Designing a minibinder against an ISKra4 family transposase

The starting design is a 70-residue helical minibinder that lays its second and third helices against an ISKra4 family transposase from the Terrabacteria group. All structures and outcomes here are computed, and none is measured.

Target: MGCAKQMVWLSGLLPFEQCAEVFERIGGRLIPASSIWRQTQQYGERLQAWVEHERAQVKPERVQVGDAAHDHHQRKGVSIDGGMVNIRGEGWKEIKAGAVFDVEIHLERDPRTGELSDYAHGVNITYTAVLGTVTEFAPALWALAVAHDVPSAAESSVTADGAEWIWALAPDYFPDSVQIVDWYHATQHLAQAAHALCPDDDARAHTWYRQRLDDLFAGLIDRITRPLDQAGLTDQSRYFHVHQRRMQYHEFRENGYPIGSGTIESGIKQFKARLSAAGMRWSRPGAHRMLILRGAVLGHDFDRLWRLAA

Starting design: SIEEFVLTLTENEFMDIYMEGKNILEDILNSMIKNGVDQDLIEDLAYIMYLFNNKFGKLFKYYKEEKAKQ

Co-folded model of the target and the binder:
Amino acid sequence: MGCAKQMVWLSGLLPFEQCAEVFERIGGRLIPASSIWRQTQQYGERLQAWVEHERAQVKPERVQVGDAAHDHHQRKGVSIDGGMVNIRGEGWKEIKAGAVFDVEIHLERDPRTGELSDYAHGVNITYTAVLGTVTEFAPALWALAVAHDVPSAAESSVTADGAEWIWALAPDYFPDSVQIVDWYHATQHLAQAAHALCPDDDARAHTWYRQRLDDLFAGLIDRITRPLDQAGLTDQSRYFHVHQRRMQYHEFRENGYPIGSGTIESGIKQFKARLSAAGMRWSRPGAHRMLILRGAVLGHDFDRLWRLAA
Amino acid sequence: SIEEFVLTLTENEFMDIYMEGKNILEDILNSMIKNGVDQDLIEDLAYIMYLFNNKFGKLFKYYKEEKAKQ
Repeated sequence: MGCAKQMVWLSGLLPFEQCAEVFERIGGRLIPASSIWRQTQQYGERLQAWVEHERAQVKPERVQVGDAAHDHHQRKGVSIDGGMVNIRGEGWKEIKAGAVFDVEIHLERDPRTGELSDYAHGVNITYTAVLGTVTEFAPALWALAVAHDVPSAAESSVTADGAEWIWALAPDYFPDSVQIVDWYHATQHLAQAAHALCPDDDARAHTWYRQRLDDLFAGLIDRITRPLDQAGLTDQSRYFHVHQRRMQYHEFRENGYPIGSGTIESGIKQFKARLSAAGMRWSRPGAHRMLILRGAVLGHDFDRLWRLAA
Repeated sequence: SIEEFVLTLTENEFMDIYMEGKNILEDILNSMIKNGVDQDLIEDLAYIMYLFNNKFGKLFKYYKEEKAKQ
């Protein structure tokens, strides 16, 4: 019946009890949450099979250097991040998530000066997420990227935190993309370094942090690593040594790349909000189906997938 | 005390509290970035997020050590 489509669509946005409330208050229909859950599981199973089939049709291929097929109007972004979901009998488990988007320049207020300025902004955002390993995640991300023309784009970037698994995958799948460690994740590591350098003097730690933020933005990473190395803080300095080429933030911004944004990273939080409400627990298959469904709903692909998988 | 309180929790309850707090701070940070709030304030919030994670990490280590004695 036509109601099943709306039940499943809404369950990708709201917990099942809230879905039931919406159908009653707005739709004038008494549909139990258990009925919405059952429809979502049945569709989710078919959707998973279809999505996995589509992914299997996409082969890993490298974009050839000098390929004249690039669309000069398109700048693409890829964001990679992790989240957490609680699996019954297993506890809190990591999901791996990716977003692919177009980059537009919007006139917005500059956070440093308060003046209106041009900013890189992600639009037409699509998502994929996997409860599992990098080996399971990488093909899903590649299929999404291919579907949205990332390999053929004139310009592209990959933005993520400093996790090793992310930067192990990026050269193989996105060799032509500019690699960017998210500004705000980098500043958290700078704060860690400041406290390691000045463990008994919070004011001095904060002063050092503020002074080094300018160096970090300018890409002058040796001004961060040198004091840390001199103090024997190898763990803290290694982070900045390893990622220094991904921390050229002034250059990245001047070239129109997004260096970090709540908008770009919001996909993980949207997945978490549906799956990670207080006390919520998932079966492993149920969580995976919901990740796929939620990606379809948030990426505005649900109607197409419903027609194909229903 | 905080130490006595956390020992009344299961590990899942401890993690639920941590994740709720982490998510609130991240939502505030992202909202401030989106709305173009003072950059100094945004960068200080990033500093506070480190402190939050660090203090909860130490408290969790204490929790695990004390629970292992039981």

Binder helix 2 runs past the target's M84, N86, W92, K269 and R281. Helix 3 meets the target's A191, H195 and H206 through R210, and both helices touch its Y184. Throughout, residues numbered up to 70 are the binder's, and higher numbers are the target's.

1. The changes are M15S, Q39L and Y50S. M15 rests on the target's W92, Q39 on P111, and Y50 on A191, Q192 and H195. Would you agree that this design is predicted to bind better than the start?

Result: Disagree; it comes out about equal, and the start stays. S15 only grazes W92, L39 adds R112, and S50 leaves H195 but hydrogen-bonds to the Q192 backbone. Gains and losses may cancel.

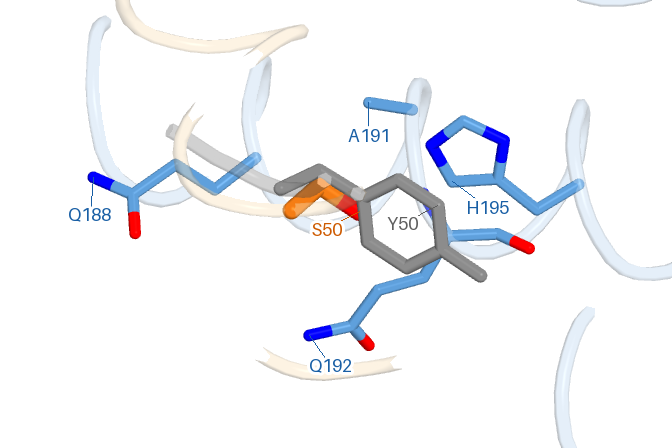
Y50S beside the target's A191, Q192 and H195, with the old side chain gray, the new one orange and target residues blue. Throughout, dashed lines are the polar contacts of just the one model drawn; the text goes by what most predictions agree on, which may be fewer bonds.

2. Next come Q39F, D44E and N53Q. Q39 touches the target's P111, D44 hydrogen-bonds to H206 and forms a salt bridge with R210, and N53 brushes Q188. Which way does predicted binding move?

Result: Nowhere; the start stays. F39 adds R112, Q53 remains peripheral, and E44 keeps the partners of D44, suggesting that either acid serves there.

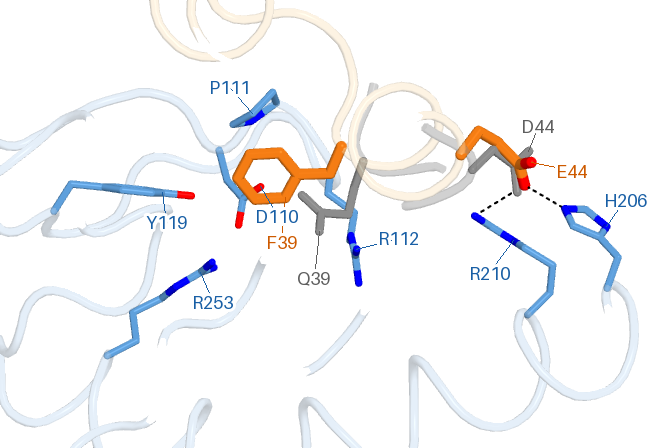
Q39F and D44E with the target's P111, R112, H206 and R210.

3. Consider E43V with M49V. E43 forms a salt bridge with the target's R210, a backbone hydrogen bond with Y209 and a contact with L213, while M49 skims Q188. Should we expect binding to stay intact or change?

Result: Expect a change for the worse. V43 keeps Y209 and L213 but cannot form the salt bridge, and V49 still skims Q188. The lost charge is the likelier cause, though it is not isolated.

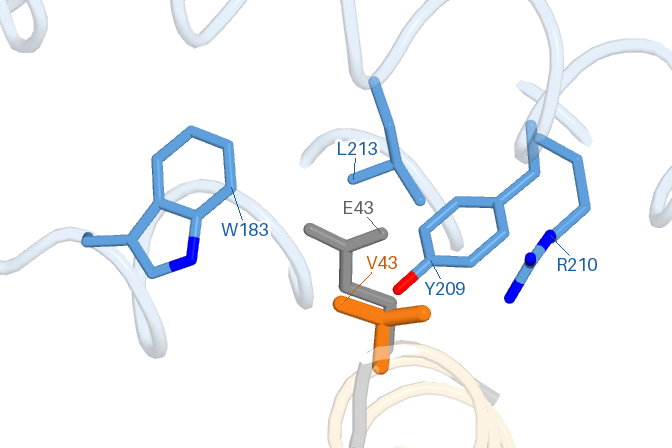
E43V among the target's Y209, R210 and L213.

4. Now take I42Q, E43K and D44G. I42 leans on the target's Y184, and E43 and D44 both pair with R210. Is this design predicted to bind more tightly than the start?

Result: No; predicted binding is far weaker, and the design cannot be placed reliably on the target. Plausibly, removing both acids and putting lysine near an arginine turns attraction into repulsion. Glycine may also loosen the helix.

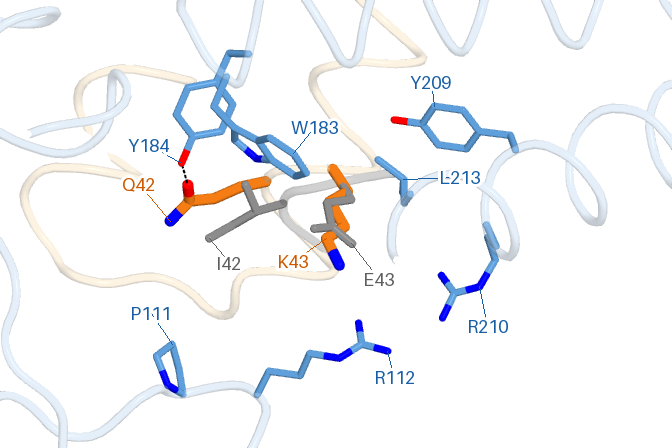
E43K and I42Q with the target's Y184, Y209, R210 and L213.

5. This design carries D27P and D44N. D27 lightly touches the target's K269, and D44 engages H206 and R210. How would you characterise the predicted outcome?

Result: Impaired binding, with no dependable placement from which to read contacts. Asparagine lacks the charge for a salt bridge, and proline tends to disrupt a helix, so either change could be responsible.

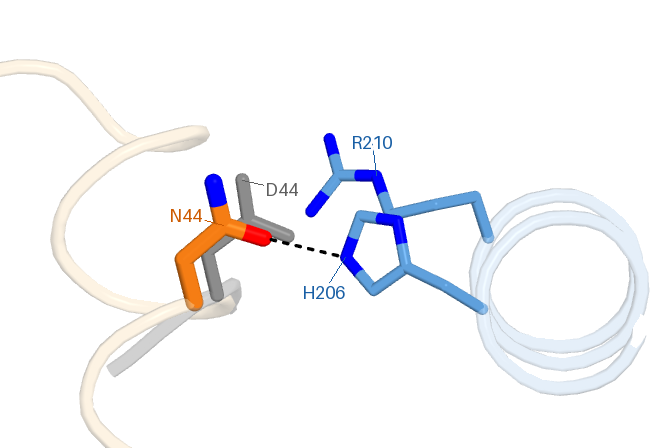
D44N next to the target's H206 and R210.

6. The changes are M19S, D44P and Y47D. M19 contacts the target's M84, D44 holds H206 and R210, and Y47 lies against A191, H206 and Y209. Do you agree that the design should be predicted to beat the start?

Result: Disagree; it is predicted to bind far worse, and its position is uncertain. Two large side chains shrink and a proline replaces an acid inside helix 3, probably harming both packing and fold.

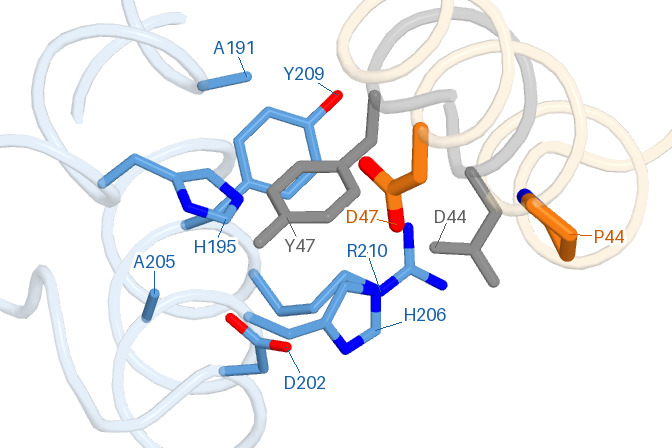
Y47D and D44P laid onto the earlier design's pose, near the target's A191, H206, Y209 and R210.

7. Take D40T with A46Q. D40 meets the target's R210 through packing, a salt bridge and a backbone hydrogen bond, while A46 grazes T187, Q188 and Y209. In which direction does predicted binding go?

Result: It stays flat, and the start is kept. T40 simply rests against R210, and Q46 gains a backbone hydrogen bond with Q188. The charge at 40 seems dispensable, unless Q46 compensates.

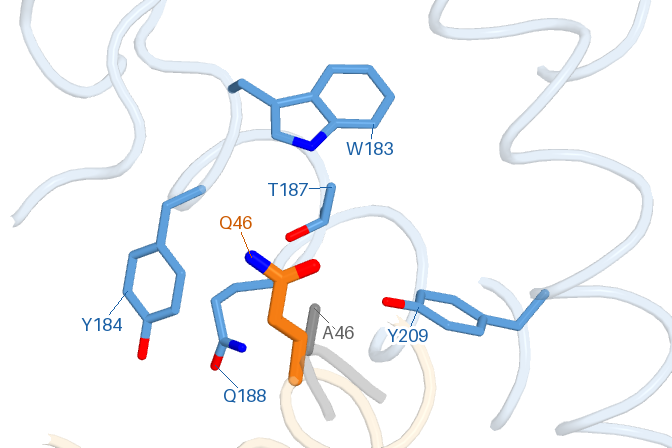
A46Q near the target's T187, Q188 and Y209.

8. Here are G36A and D38R in the binder's loop, with L51Y in helix 3. None of the old residues makes lasting contact with the target. Should we expect binding to be left intact?

Result: No; the prediction worsens. Y51 hydrogen-bonds to the target's D202, the loop residues still make no lasting contact, and D40 loses its salt bridge and packing with R210. Since other designs tolerate losing that bridge, the contacts explain little; an altered loop shape is one possibility.

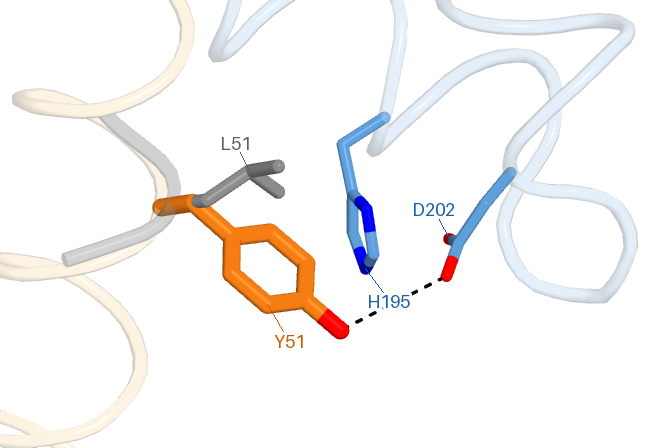
L51Y with the target's H195 and D202.

9. Consider L29F, N30Y and Y50F. L29 has no consistent partner, N30 brushes the target's G262 and K269, and Y50 covers A191, Q192 and H195. Is tighter binding predicted?

Result: Yes, and this becomes the best design so far, with all three changes carried forward. F29 reaches Y184, Y30 settles against E265 and S266, and F50 keeps the tyrosine's partners. The new rings on helix 2 probably bury more surface, though no single change can be credited.

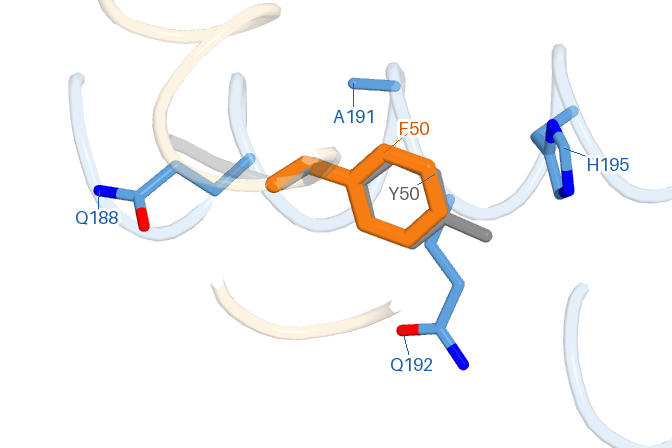
Y50F against the target's A191, Q192 and H195.

10. Q39Y comes alone, replacing a glutamine that touches the target's P111. How would you describe its predicted effect?

Result: Unchanged binding, so Q39 stays. Y39 contacts P111, R112 and W183 and hydrogen-bonds to W183. As with leucine and phenylalanine here, extra contact brings no evident gain.

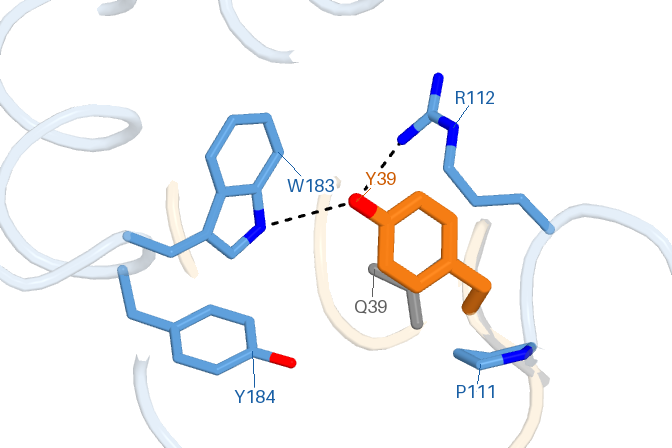
Q39Y with the target's P111, R112 and W183.

11. Now come D40S and N54H. D40 has its salt bridge and other contacts with the target's R210, and N54 just reaches H195. Would you agree that predicted binding beats the best design so far?

Result: Agree; it is predicted to bind better, and both changes are kept. S40 retains only the backbone hydrogen bond with R210, while H54 lies against H195 and hydrogen-bonds to it. That pairing may supply the gain, but the two changes are not separated.

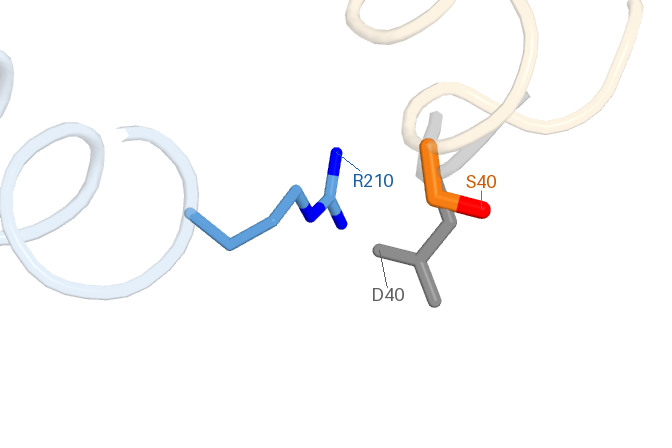
D40S beside the target's R210.

12. E43D shortens one side chain. In the best design so far, E43 forms salt bridges with the target's R112 and R210 and also contacts Y209 and L213. Which way does predicted binding move?

Result: Upward, and D43 is carried forward. It gives up R210 but keeps R112, Y209 and L213. Meanwhile S40 now hydrogen-bonds to R210 in place of its backbone bond, and A46 and F50 gain backbone hydrogen bonds with Q188. The shorter acid may let helix 3 seat better while keeping the charge that valine and lysine lack.

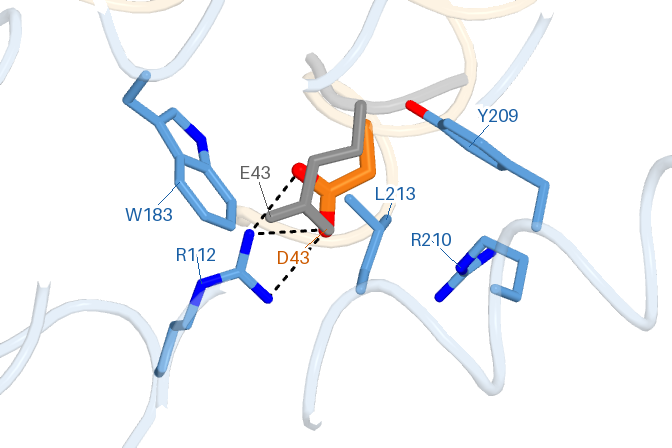
E43D among the target's R112, Y209, R210 and L213.

13. Take N12Q and E26Q. N12 hydrogen-bonds to the target's N86, and E26 lies against K269. Should we expect binding to hold or change?

Result: Expect it to change for the worse. Q12 moves to R281, leaving D16 to bond with N86, and Q26 leaves K269 and merely grazes K272. Losing an acid near these lysines may matter, as may the longer side chain at 12.

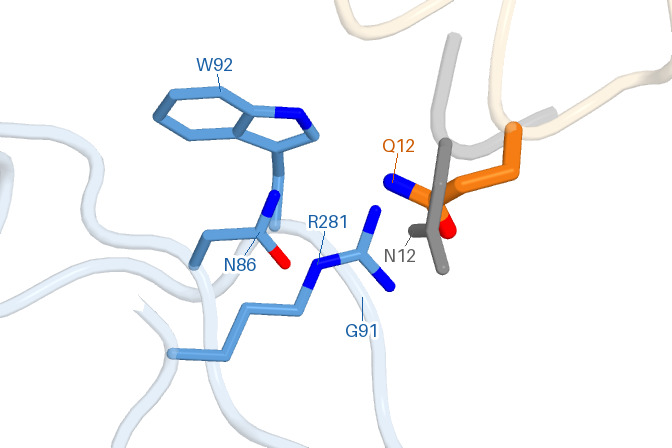
N12Q near the target's N86, W92 and R281.

14. E26R alone replaces that same glutamate beside the target's K269. Is the design predicted to bind more tightly than the best so far?

Result: No; predicted binding is weaker. R26 touches both Y184 and K269, and I33 gains S261, but Y30 loses G262. A positive charge beside lysine is probably unfavorable, which fits the decline with glutamine if this site prefers an acid.

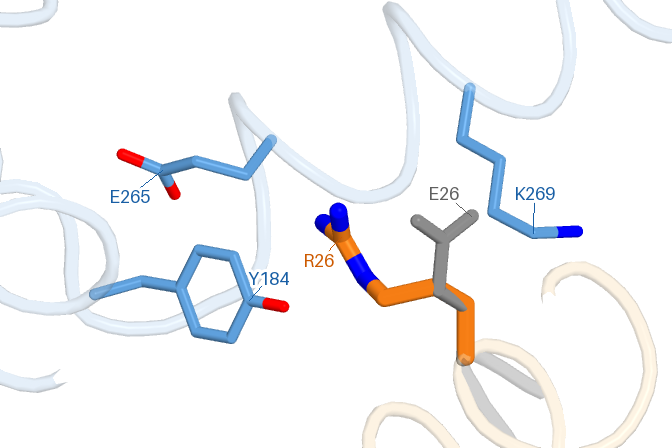
E26R with the target's Y184, E265 and K269.

15. The changes are F29Q, Q39E and F50Y. F29 rests on the target's Y184, Q39 on P111 and R112, and F50 on A191, Q192 and H195, with a backbone hydrogen bond to Q188. How would you characterise the predicted outcome?

Result: Greatly impaired binding, so none is kept. E39 gains a salt bridge with R112, and Y50 trades the Q188 bond for one with H195. Q29 hardly reaches Y184, and Y30 loses G262, E265 and K269. The loss of aromatic packing along helix 2 is the likeliest cause, though it is not isolated.

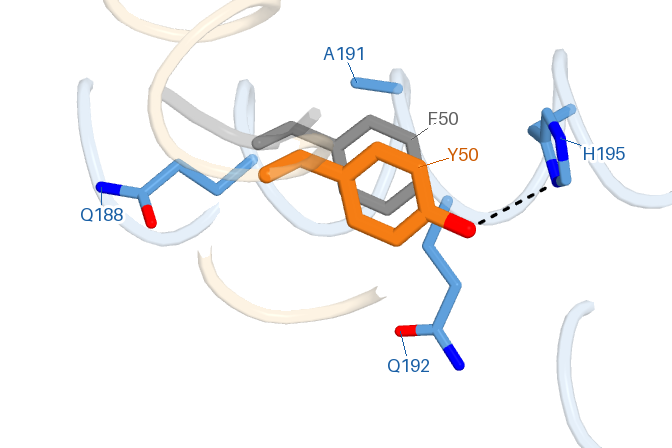
F50Y beside the target's Q188, A191, Q192 and H195.

The best design overall is design 12, carrying L29F, N30Y, D40S, E43D, Y50F and N54H. It is predicted to bind far better than the start, with a confidently modelled interface.

Final design: SIEEFVLTLTENEFMDIYMEGKNILEDIFYSMIKNGVDQSLIDDLAYIMFLFNHKFGKLFKYYKEEKAKQ

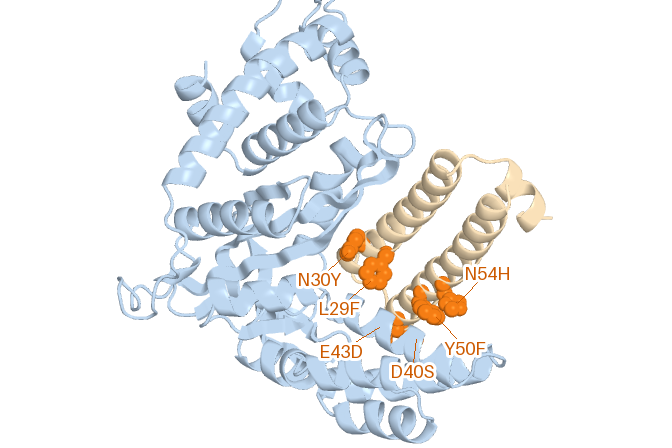
The whole final complex, with the target pale blue, the binder pale orange and the side chains that differ from the start as orange spheres.

What does this target want? On binder helix 2, the predictions favor aromatic rings at 29 and 30, against the target's Y184 and its G262 to K269 stretch, and glutamate at 26 beside K269. N12, M15, D16 and M19 continue the interface across the target's N86, W92, R281 and M84.

On helix 3, they favor acids at 43 and 44, facing the target's R112 and R210, with aspartate preferred at 43. The best design also has a small polar serine at 40, isoleucine at 42 against Y184, and rings at 47, 50 and 54 along the target's A191, H195 and Y209. Those preferences are less certain because none is tested alone. Added bulk at 39 earns nothing.

The predictions argue against positive charge at 26 or 43, losing the acid at 43 or 44, proline within either helix, and small or polar replacements for F29 or Y47, although most of that evidence comes from combined changes.